# Side-chain changes in an antibody Fv modelled against a RelE/ParE family toxin

A helical lysine, flanked by hydrophobic residues and a run of glutamates, marked the site examined on this target, a type II toxin-antitoxin system RelE/ParE family toxin from the Rhizobium/Agrobacterium group. Structures and outcomes alike were computed, with no laboratory measurement behind them.

Target sequence: MPYEVVRHPLVKSDLLNITIFIGEYAGYDLAEAKIEQIEKTLHSLTDFPHIGNRRDEIYKDLRIAISAEKAVICFTVNDETMSIFIVCISYAGADWQARVKERG

Starting Fv: VH: DVQLVESGGGLVQPGGSLRLSCTVSGIRLSLLDVTWVRQAPGKGLEYIGYIFGRLIKDYADSVKGRFTISKDTSKNTVYLQMNSLRAEDTAVYYCAREDPEKPLLDLWGQGTLVTVSS VL: DIQMTQSPSTLSASVGDRVTITCQSSQNELLSKFFSWYQQKPGKAPKLLIYWASNLDSGVPSRFSGSGSGTEFTLTISSLQPDDFATYYCAGRSFKNQDTFGQGTKLEIK

The predicted pose of the binder on its target:
């Protein structure tokens, strides 16, 4: 039963900044591999929208999932509309909680 | 400095196909976040689609199913494959990129003309 | 779908005039953080002028300004210069992650 994935407009910028961060530190071949892993996790949410850990105390209906070892994908699930809203994606300890509160 | 250069435009008959290239210089391959925008002669700008990474793609309804965006990081190039071309696809095609700090299209190529005519 | 409607479609003005171009969104789902203005001269690619509704892009003269939120946005040129005769486009991006452009406003010399 596929859910529709909708992304906050700044998620594209999150992915670009993750690419730059990994690429400058460890090379852009690795950055592309990590981005591909993150993209696959995002795609999997259409089939498995309720994975991850619930963090309702931070933001109502918030879930987080780990991808590419260090990426935190922050999203909410609306079962009435069968949709997933990707709020932000952070990497390697970037403060995703603050980002969720700013965008959420 | 970062530059985007479109190529591959030309004259093509209705129902035909054409592949445009957007070659990027001055930026690493993994930073290719390319949006295609077209402009029919004397008309306004029309969003076509974008690619980020290899898997994240989007298309405007007017071209969905006929156009495909792809990326070849070894050539620092993004492609727009246009199939089943129609007269209304006649336009200058631009590629543009989004700055990570300004999530708006801040750098544009000079465009390549596609003419779909008998 | 979000539609962006600019007014006027054509504007004639003289050097030194103050001009205002307005853009309306059909829906209130457009975040001002993704509202922009572009300038385009004949035969050239568009150039970003204003981002996040009111921020000038690097190198854009201070006579350009943008304002607005919600569904209504404006571009103002405080004292028109010869280099400013061009076509102007507003643009927005919604949570659908697609860029939508207004139909354009052609600013012509009077």
């Amino acid at each position: 039963m596929p859910y529709e994935v909708v992304r906050h407009p700044l998620v594209k910028s999150d992915l670009l900044n993750i690419t730059i961060f990994i690429g400058e530190y460890a090379g852009y071949d690795l950055a592309e591999a990590k981005i591909e892993q993150i993209e696959k996790t995002l795609h999997s949410l259409t089939d498995f929208p309720h994975i991850g850990n619930r963090r309702d105390e931070i933001y109502k209906d918030l879930r987080i999932a780990i991808s590419a070892e260090k990426a935190v994908i922050c999203f909410t699930v609306n079962d009435e509309t069968m949709s997933i809203f990707i709020v932000c994606i952070s990497y390697a300890g970037a403060d995703w909680q603050a980002r969720v509160k700013e965008r959420g | 400095d970062v530059q985007l250069v479109e190529s591959g435009g030309g004259l093509v008959q209705p129902g035909g196909s054409l592949r445009l290239s957007c070659t990027v210089s001055g930026i690493r391959l993994s930073l290719l976040d390319v949006t295609w925008v077209r402009q029919a002669p004397g008309k306004g700008l029309e969003y076509i689609g974008y690619i980020f990474g290899r898997l994240i793609k989007d298309y405007a309804d007017s071209v969905k199913g006929r156009f495909t965006i792809s990326k070849d990081t070894s050539k620092n190039t993004v492609y727009l494959q246009m199939n089943s071309l129609r007269a209304e696809d006649t336009a200058v095609y631009y590629c543009a990129r989004e700055d990570p700090e300004k999530p708006l299209l801040d750098l544009w190529g000079q465009g390549t003309l596609v003419t779909v005519s008998s | 779908d979000i539609q962006m409607t600019q007014s006027p479609s054509t504007l004639s003005a003289s050097v030194g005039d103050r001009v205002t171009i307005t853009c309306q969104s059909s829906q209130n789902e457009l975040l001002s953080k993704f509202f922009s203005w572009y300038q385009q001269k004949p035969g050239k690619a568009p150039k970003l002028l204003i981002y996040w509704a009111s921020n000038l892009d690097s190198g854009v003269p201070s006579r350009f300004s943008g304002s607005g939120s919600g569904t209504e946005f404006t571009l103002t040129i405080s004292s028109l210069q010869p280099d400013d005769f061009a076509t102007y486009y507003c643009a927005g991006r919604s949570f659908k992650n697609q860029d939508t452009f207004g139909q354009g406003t052609k600013l012509e010399i009077k």

Numbering is sequential along each chain. Binder residues are labelled heavy or light, and all others belong to the target. The lysine, K12, initially formed salt bridges with heavy D33 and heavy E98. Each round modified the best design so far, termed the baseline.

## The heavy-chain loops and light-chain rim

Round 1 combined heavy P100K with light L31A, K33L and N97S. Heavy P100 had rested on L16, light L31 had no steady contact, light K33 had grazed L10, and light N97 had hydrogen-bonded to the R7 backbone. In this variant, predicted recognition of the target was poorer. No reliable pose emerged. A charge beside hydrophobic L16 may have been costly, but that change was not isolated.

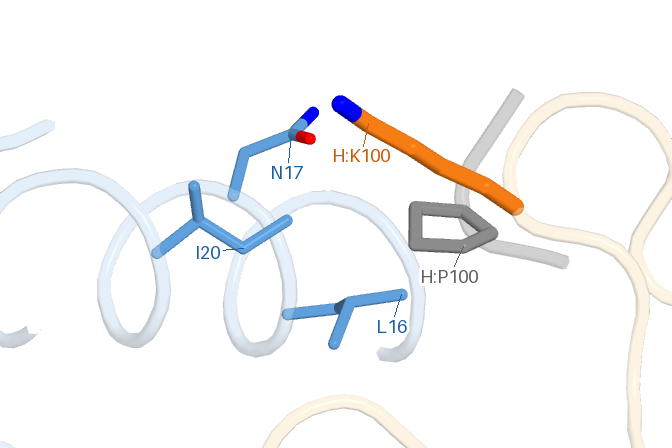
Heavy P100K beside target L16, N17 and I20, with the old side chain in gray, the new in orange and target residues in blue. Only one of the repeated predictions is pictured each time, with dashes for its possible hydrogen bonds; the discussion ignores those that don't recur across predictions.

Round 2 introduced heavy L31M, G53R and R54E with light N97Y. Heavy L31 had covered T19, I20 and Y28, heavy G53 had brushed E39, heavy R54 had paired with E32 and E36, and light N97 had bonded to the R7 backbone. Modelled binding after these changes deteriorated sharply. The complex could not be placed with confidence, though a glutamate facing two target glutamates would plausibly be repelled.

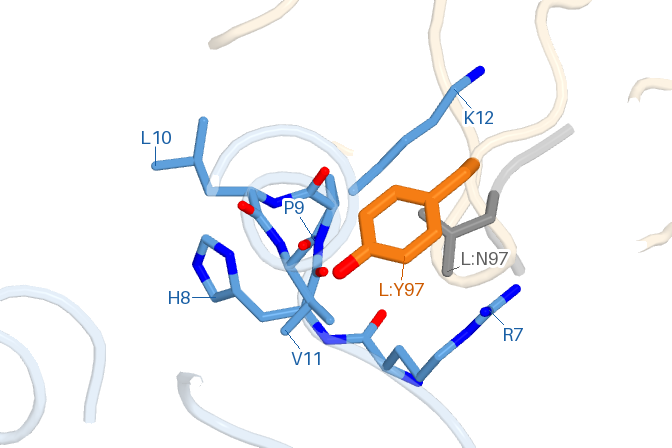
Light N97Y, laid onto the earlier design's pose, near target R7 through K12.

Round 3 paired heavy L55R with heavy P100F, whose original residues had touched E39 and L16, respectively. With both applied, binding was predicted to be reduced. The pose was too uncertain to show whether either larger side chain was responsible.

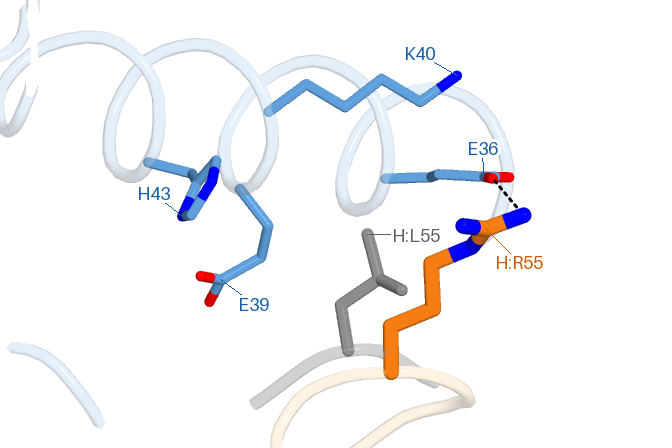
Heavy L55R near target E36, E39, K40 and H43.

Round 4 tested light F95I, replacing a ring that lay against P9 and F85. Applied to the baseline, the change was computed to be binding-neutral and was not kept. Isoleucine retained only the F85 contact, suggesting that the ring's contact with P9 contributed little.

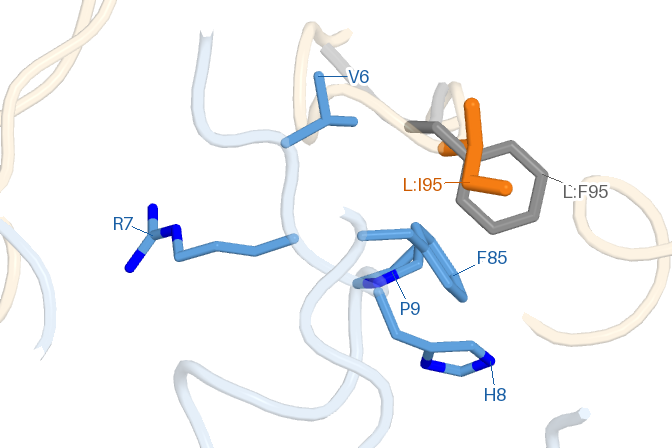
Light F95I among target V6, R7, H8, P9 and F85.

Round 5 made heavy F52M, where phenylalanine had contacted L15 and L16. In the prediction, this seemed to leave complex formation unaffected, and the baseline stood. Methionine reached both leucines and K12, while elsewhere the light chain gained contacts and the heavy chain lost some. A flexible hydrophobic residue could apparently stand in for the ring.

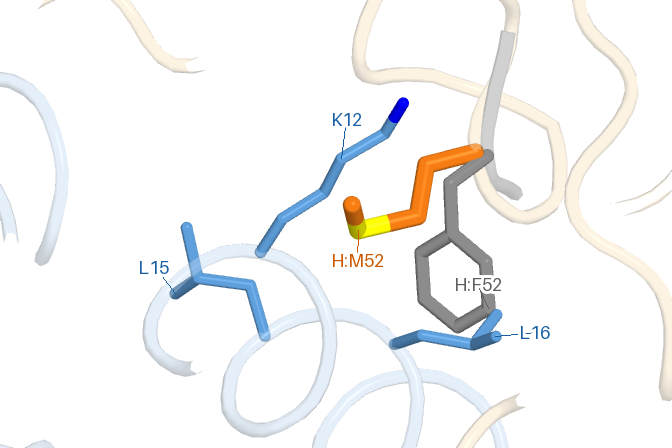
Heavy F52M with target K12, L15 and L16, the old binder laid onto the new pose.

Round 6 introduced light L31F and S32P at CDR-L1 positions that lacked steady target contacts. In this variant, predicted recognition was better, and both changes were carried forward. Light F31 settled against H8, P9 and F85, whereas light P32 found no partner. The larger ring probably covered surface that leucine had missed, although proline may also have helped by stiffening the loop.

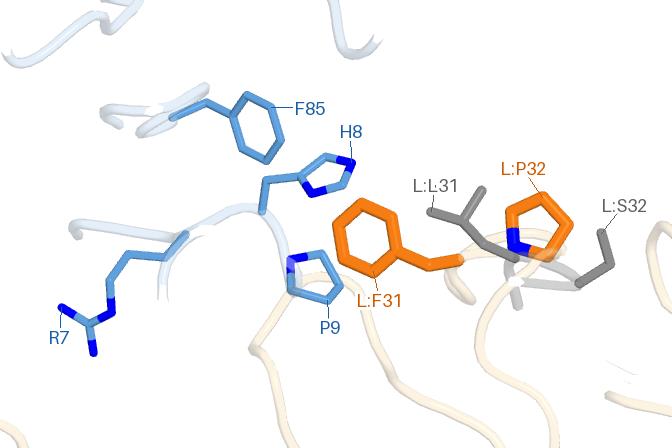
Light L31F and S32P near target R7, H8, P9 and F85.

## Around target R7 and the acidic helix

Round 7 tested heavy L55Y, at a leucine then lying against E36. Predicted binding after the change remained comparable, so leucine was retained. Tyrosine met the same glutamate, and its extra bulk appeared to add nothing.

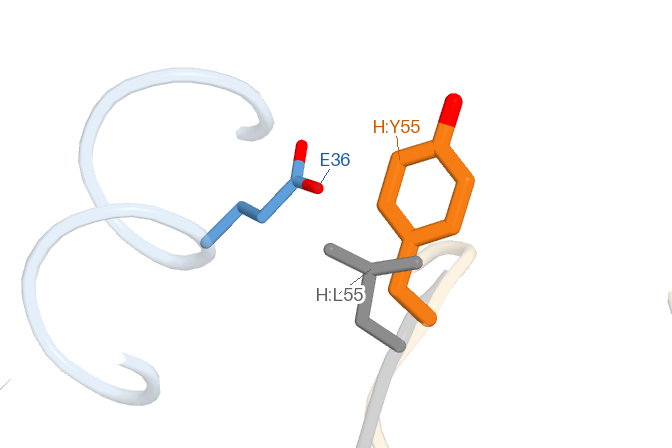
Heavy L55Y beside target E36, the old binder laid onto the new pose.

Round 8 made heavy I56D, where isoleucine had leaned on E39. With this applied, modelled binding was enhanced, and the aspartate entered the baseline. It formed a salt bridge with R7, which presumably outweighed its proximity to the like-charged E39.

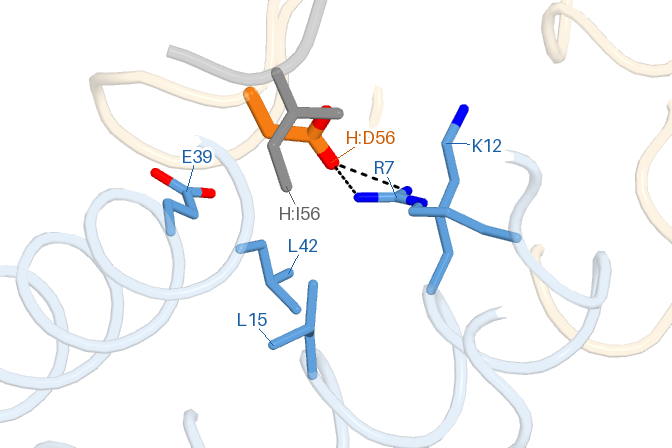
Heavy I56D with target R7, K12, L15, E39 and L42.

Round 9 tested light N97E, at an asparagine that by then only skimmed R7. Applied to the baseline, it was predicted to disfavor binding. The glutamate formed a salt bridge with R7 and lay against R7 and K12, while heavy P100 lost contact with S13. These contacts did not readily explain the decline, although a second acid may have offered little to an arginine already paired with heavy D56.

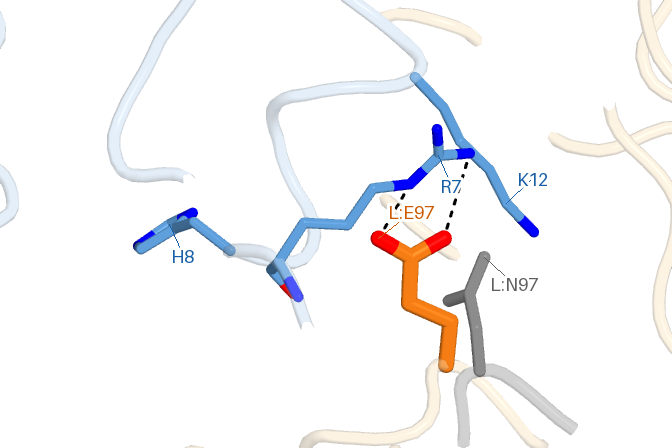
Light N97E beside target R7, H8 and K12.

Round 10 combined heavy L55N and D56G with light F95L and N97P. Heavy L55 had spanned E36, E39 and K40, heavy D56 had paired with R7, and light F95 and N97 had grazed V6 and R7, respectively. Relative to the baseline, the set seemed to strongly disfavor modelled complex formation. No dependable pose was obtained. Removing the aspartate favored in round 8 was one likely contributor.

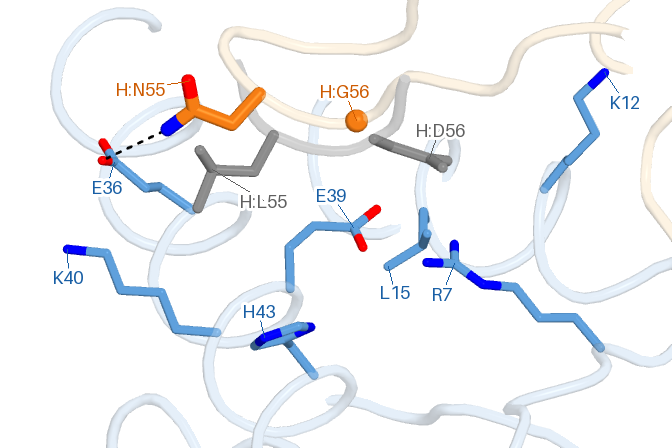
Heavy L55N and D56G near target R7, E36, E39, K40 and H43.

## The surface surrounding target K12

Round 11 introduced heavy L31Y, Y50I and L55D with light F31R. Heavy L31 had touched L16, T19 and Y28, heavy Y50 had flanked K12, heavy L55 had lain along E36, E39 and K40, and light F31 had covered P9 and F85. In this variant, predicted recognition was far poorer. The binding geometry was unresolved, but an acid among glutamates and an arginine on a nonpolar patch were both plausible liabilities.

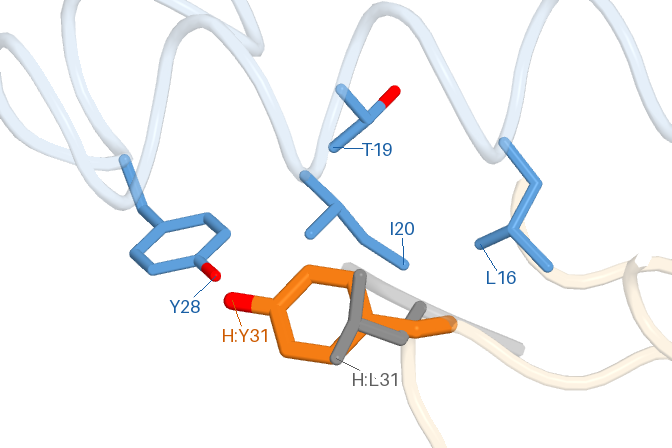
Heavy L31Y with target L16, T19, I20 and Y28.

Round 12 made heavy G53L, D58N and P100L with light N55K. Heavy G53 had brushed E39, heavy P100 had contacted K12, S13 and L16, and the other two lacked steady partners. Computed binding after these changes improved, and all four were kept. Heavy L100 held the proline's partners, heavy L53 lightly approached L15, T19 and I35, and heavy N58 and light K55 stayed unengaged. Several neighboring contacts were lost. The leucines may have filled hydrophobic space better, but neither was tested alone.

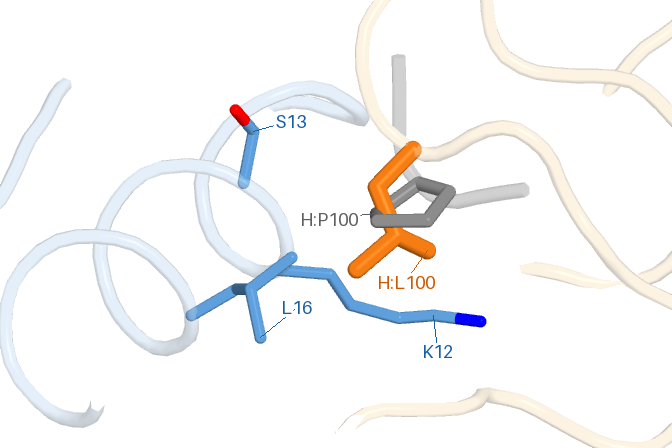
Heavy P100L against target K12, S13 and L16.

Round 13 paired heavy E101D, at a residue marginally touching L10 and S13, with light F31H, at the ring covering P9 and F85. With both applied, binding was expected to be greatly reduced. No trustworthy pose resulted. As in round 11, a more polar residue at light position 31 may have suited that patch poorly, though the shortened acid could also have mattered.

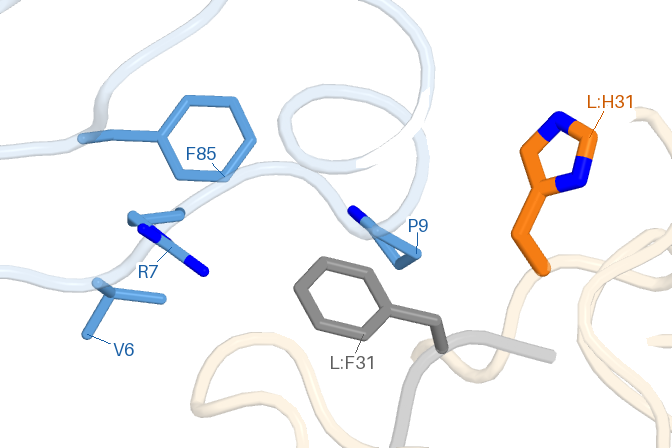
Light F31H, laid onto the earlier design's pose, near target V6, R7, P9 and F85.

Round 14 introduced heavy R54K and E98L, whose predecessors formed salt bridges with E36 and K12, respectively. Applied to the baseline, the pair favored predicted binding and was adopted. Heavy K54 paired with E32, while heavy L98 scarcely reached K12. Light R93 no longer sat close to the like-charged K12, but heavy D56 lost its R7 bridge in this model. The glutamate may have been dispensable because heavy D33 could also pair with K12. The source of the gain was unclear.

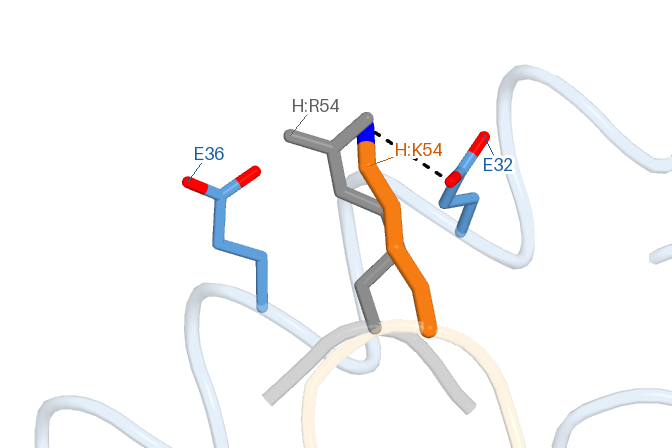
Heavy R54K with target E32 and E36.

## The flanking patches and CDR-H2

Round 15 combined heavy S30L, L32I and P103L with light F95K. Heavy S30 and L32 had no persistent contacts at this stage, heavy P103 had touched P9, and light F95 had touched V6. Relative to the baseline, the set seemed to favor modelled complex formation and was carried forward. Heavy L30 reached T19 and E32, heavy L103 covered both P9 and L10, and heavy L31 regained T19, I20 and Y28. Light K95 kept V6, and heavy I32 remained unengaged. Broader nonpolar packing was the likely benefit, though it could not be assigned to one change.

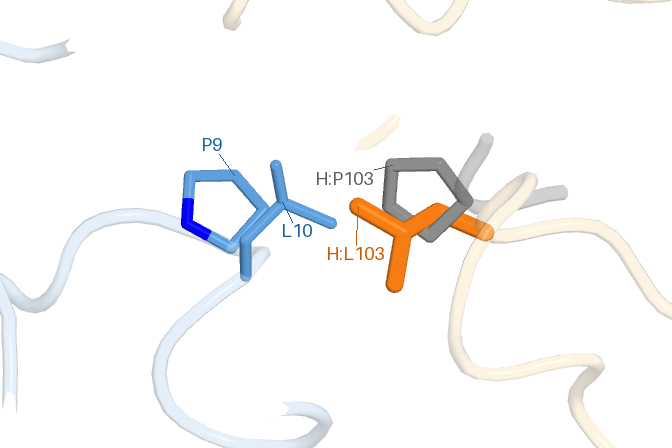
Heavy P103L beside target P9 and L10.

Round 16 made heavy L53R, L100F and L103F with light F34L. Heavy L53 had nestled among L15, I35 and E39, heavy L100 had met K12, S13 and L16, heavy L103 had covered P9 and L10, and light F34 had touched P9. In this variant, predicted recognition was much poorer. Heavy R53 hydrogen-bonded to T19 and kept I35 but left L15 and E39. The other new residues largely kept their partners, while heavy L31 lost I20 and heavy F52 lost L16. The bulkier side chains may have disturbed hydrophobic packing more than new polar contacts could offset.

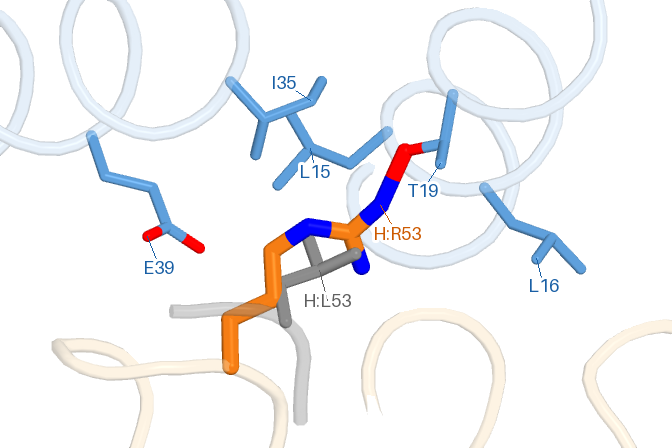
Heavy L53R among target L15, L16, T19, I35 and E39.

Round 17 introduced heavy D33E, L53G, D56L and L98E. Heavy D33 had paired with K12, heavy L53 had contacted L15, I35 and E39, heavy D56 had again bridged to R7, and heavy L98 had grazed K12. Modelled binding after these changes deteriorated severely. Heavy E33 preserved its salt bridge, but heavy G53 and E98 made no steady contact, and heavy L56 lay against K12 and E39. Losing the leucine packing and the R7 bridge together probably contributed.

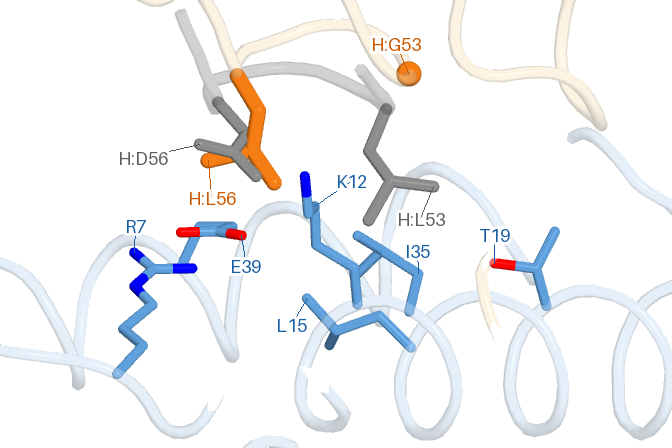
Heavy D56L and L53G with target R7, K12, L15, I35 and E39.

Round 18 tested heavy N58D, restoring the starting residue at a position with no stable target contact. With this applied, predicted binding was maintained, and the baseline was left unchanged. The aspartate likewise found no partner, suggesting that this position had contributed little in round 12.

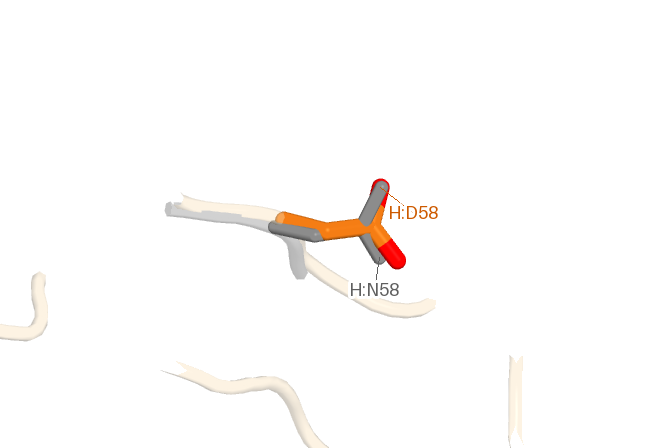
Heavy N58D, with no target residue close enough to be drawn.

## The interface as a whole

The best design was that of round 15, which accumulated the changes from rounds 6, 8, 12, 14 and 15. Its interface was confidently modelled, and its predicted binding was far better than that of the starting Fv.

Final Fv: VH: DVQLVESGGGLVQPGGSLRLSCTVSGIRLLLIDVTWVRQAPGKGLEYIGYIFLKLDKNYADSVKGRFTISKDTSKNTVYLQMNSLRAEDTAVYYCARLDLEKLLLDLWGQGTLVTVSS VL: DIQMTQSPSTLSASVGDRVTITCQSSQNELFPKFFSWYQQKPGKAPKLLIYWASKLDSGVPSRFSGSGSGTEFTLTISSLQPDDFATYYCAGRSKKNQDTFGQGTKLEIK

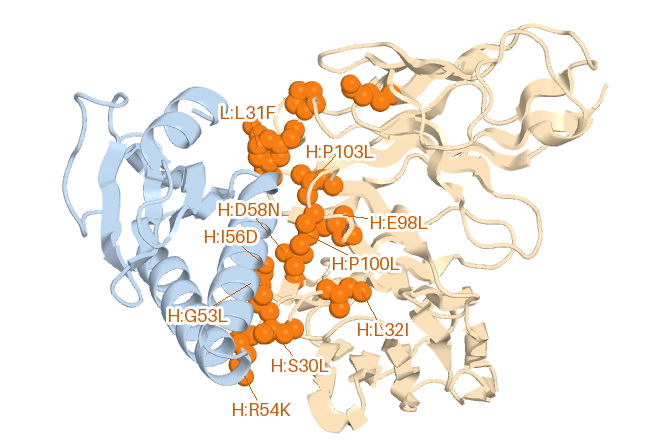
The final complex, with the target in pale blue, the binder in pale orange and side chains that differ from the start as orange spheres.

The predictions favored a few complementary charges set within broad hydrophobic coverage. Acids at heavy 33 and 56 met K12 and R7, and a lysine at heavy 54 met E32. Aromatic residues at heavy 50 and 52 flanked K12, with methionine tolerated at the latter. Leucines at heavy 30, 31, 53 and 100 covered the surface around L15, L16, T19 and I20, and heavy L55 lay along the acidic helix, where tyrosine was also tolerated. The patch formed by P9, L10 and F85 was served by leucine at heavy 103 and phenylalanines at light 31 and 34. Heavy 58 and light 95 appeared permissive.

The predictions disfavored glutamate at light 97. On the weaker evidence of combined changes, they also argued against acids at heavy 54 or 55, polar residues at light 31, arginine at heavy 53, lysine or phenylalanine at heavy 100, and removal of the aspartate at heavy 56.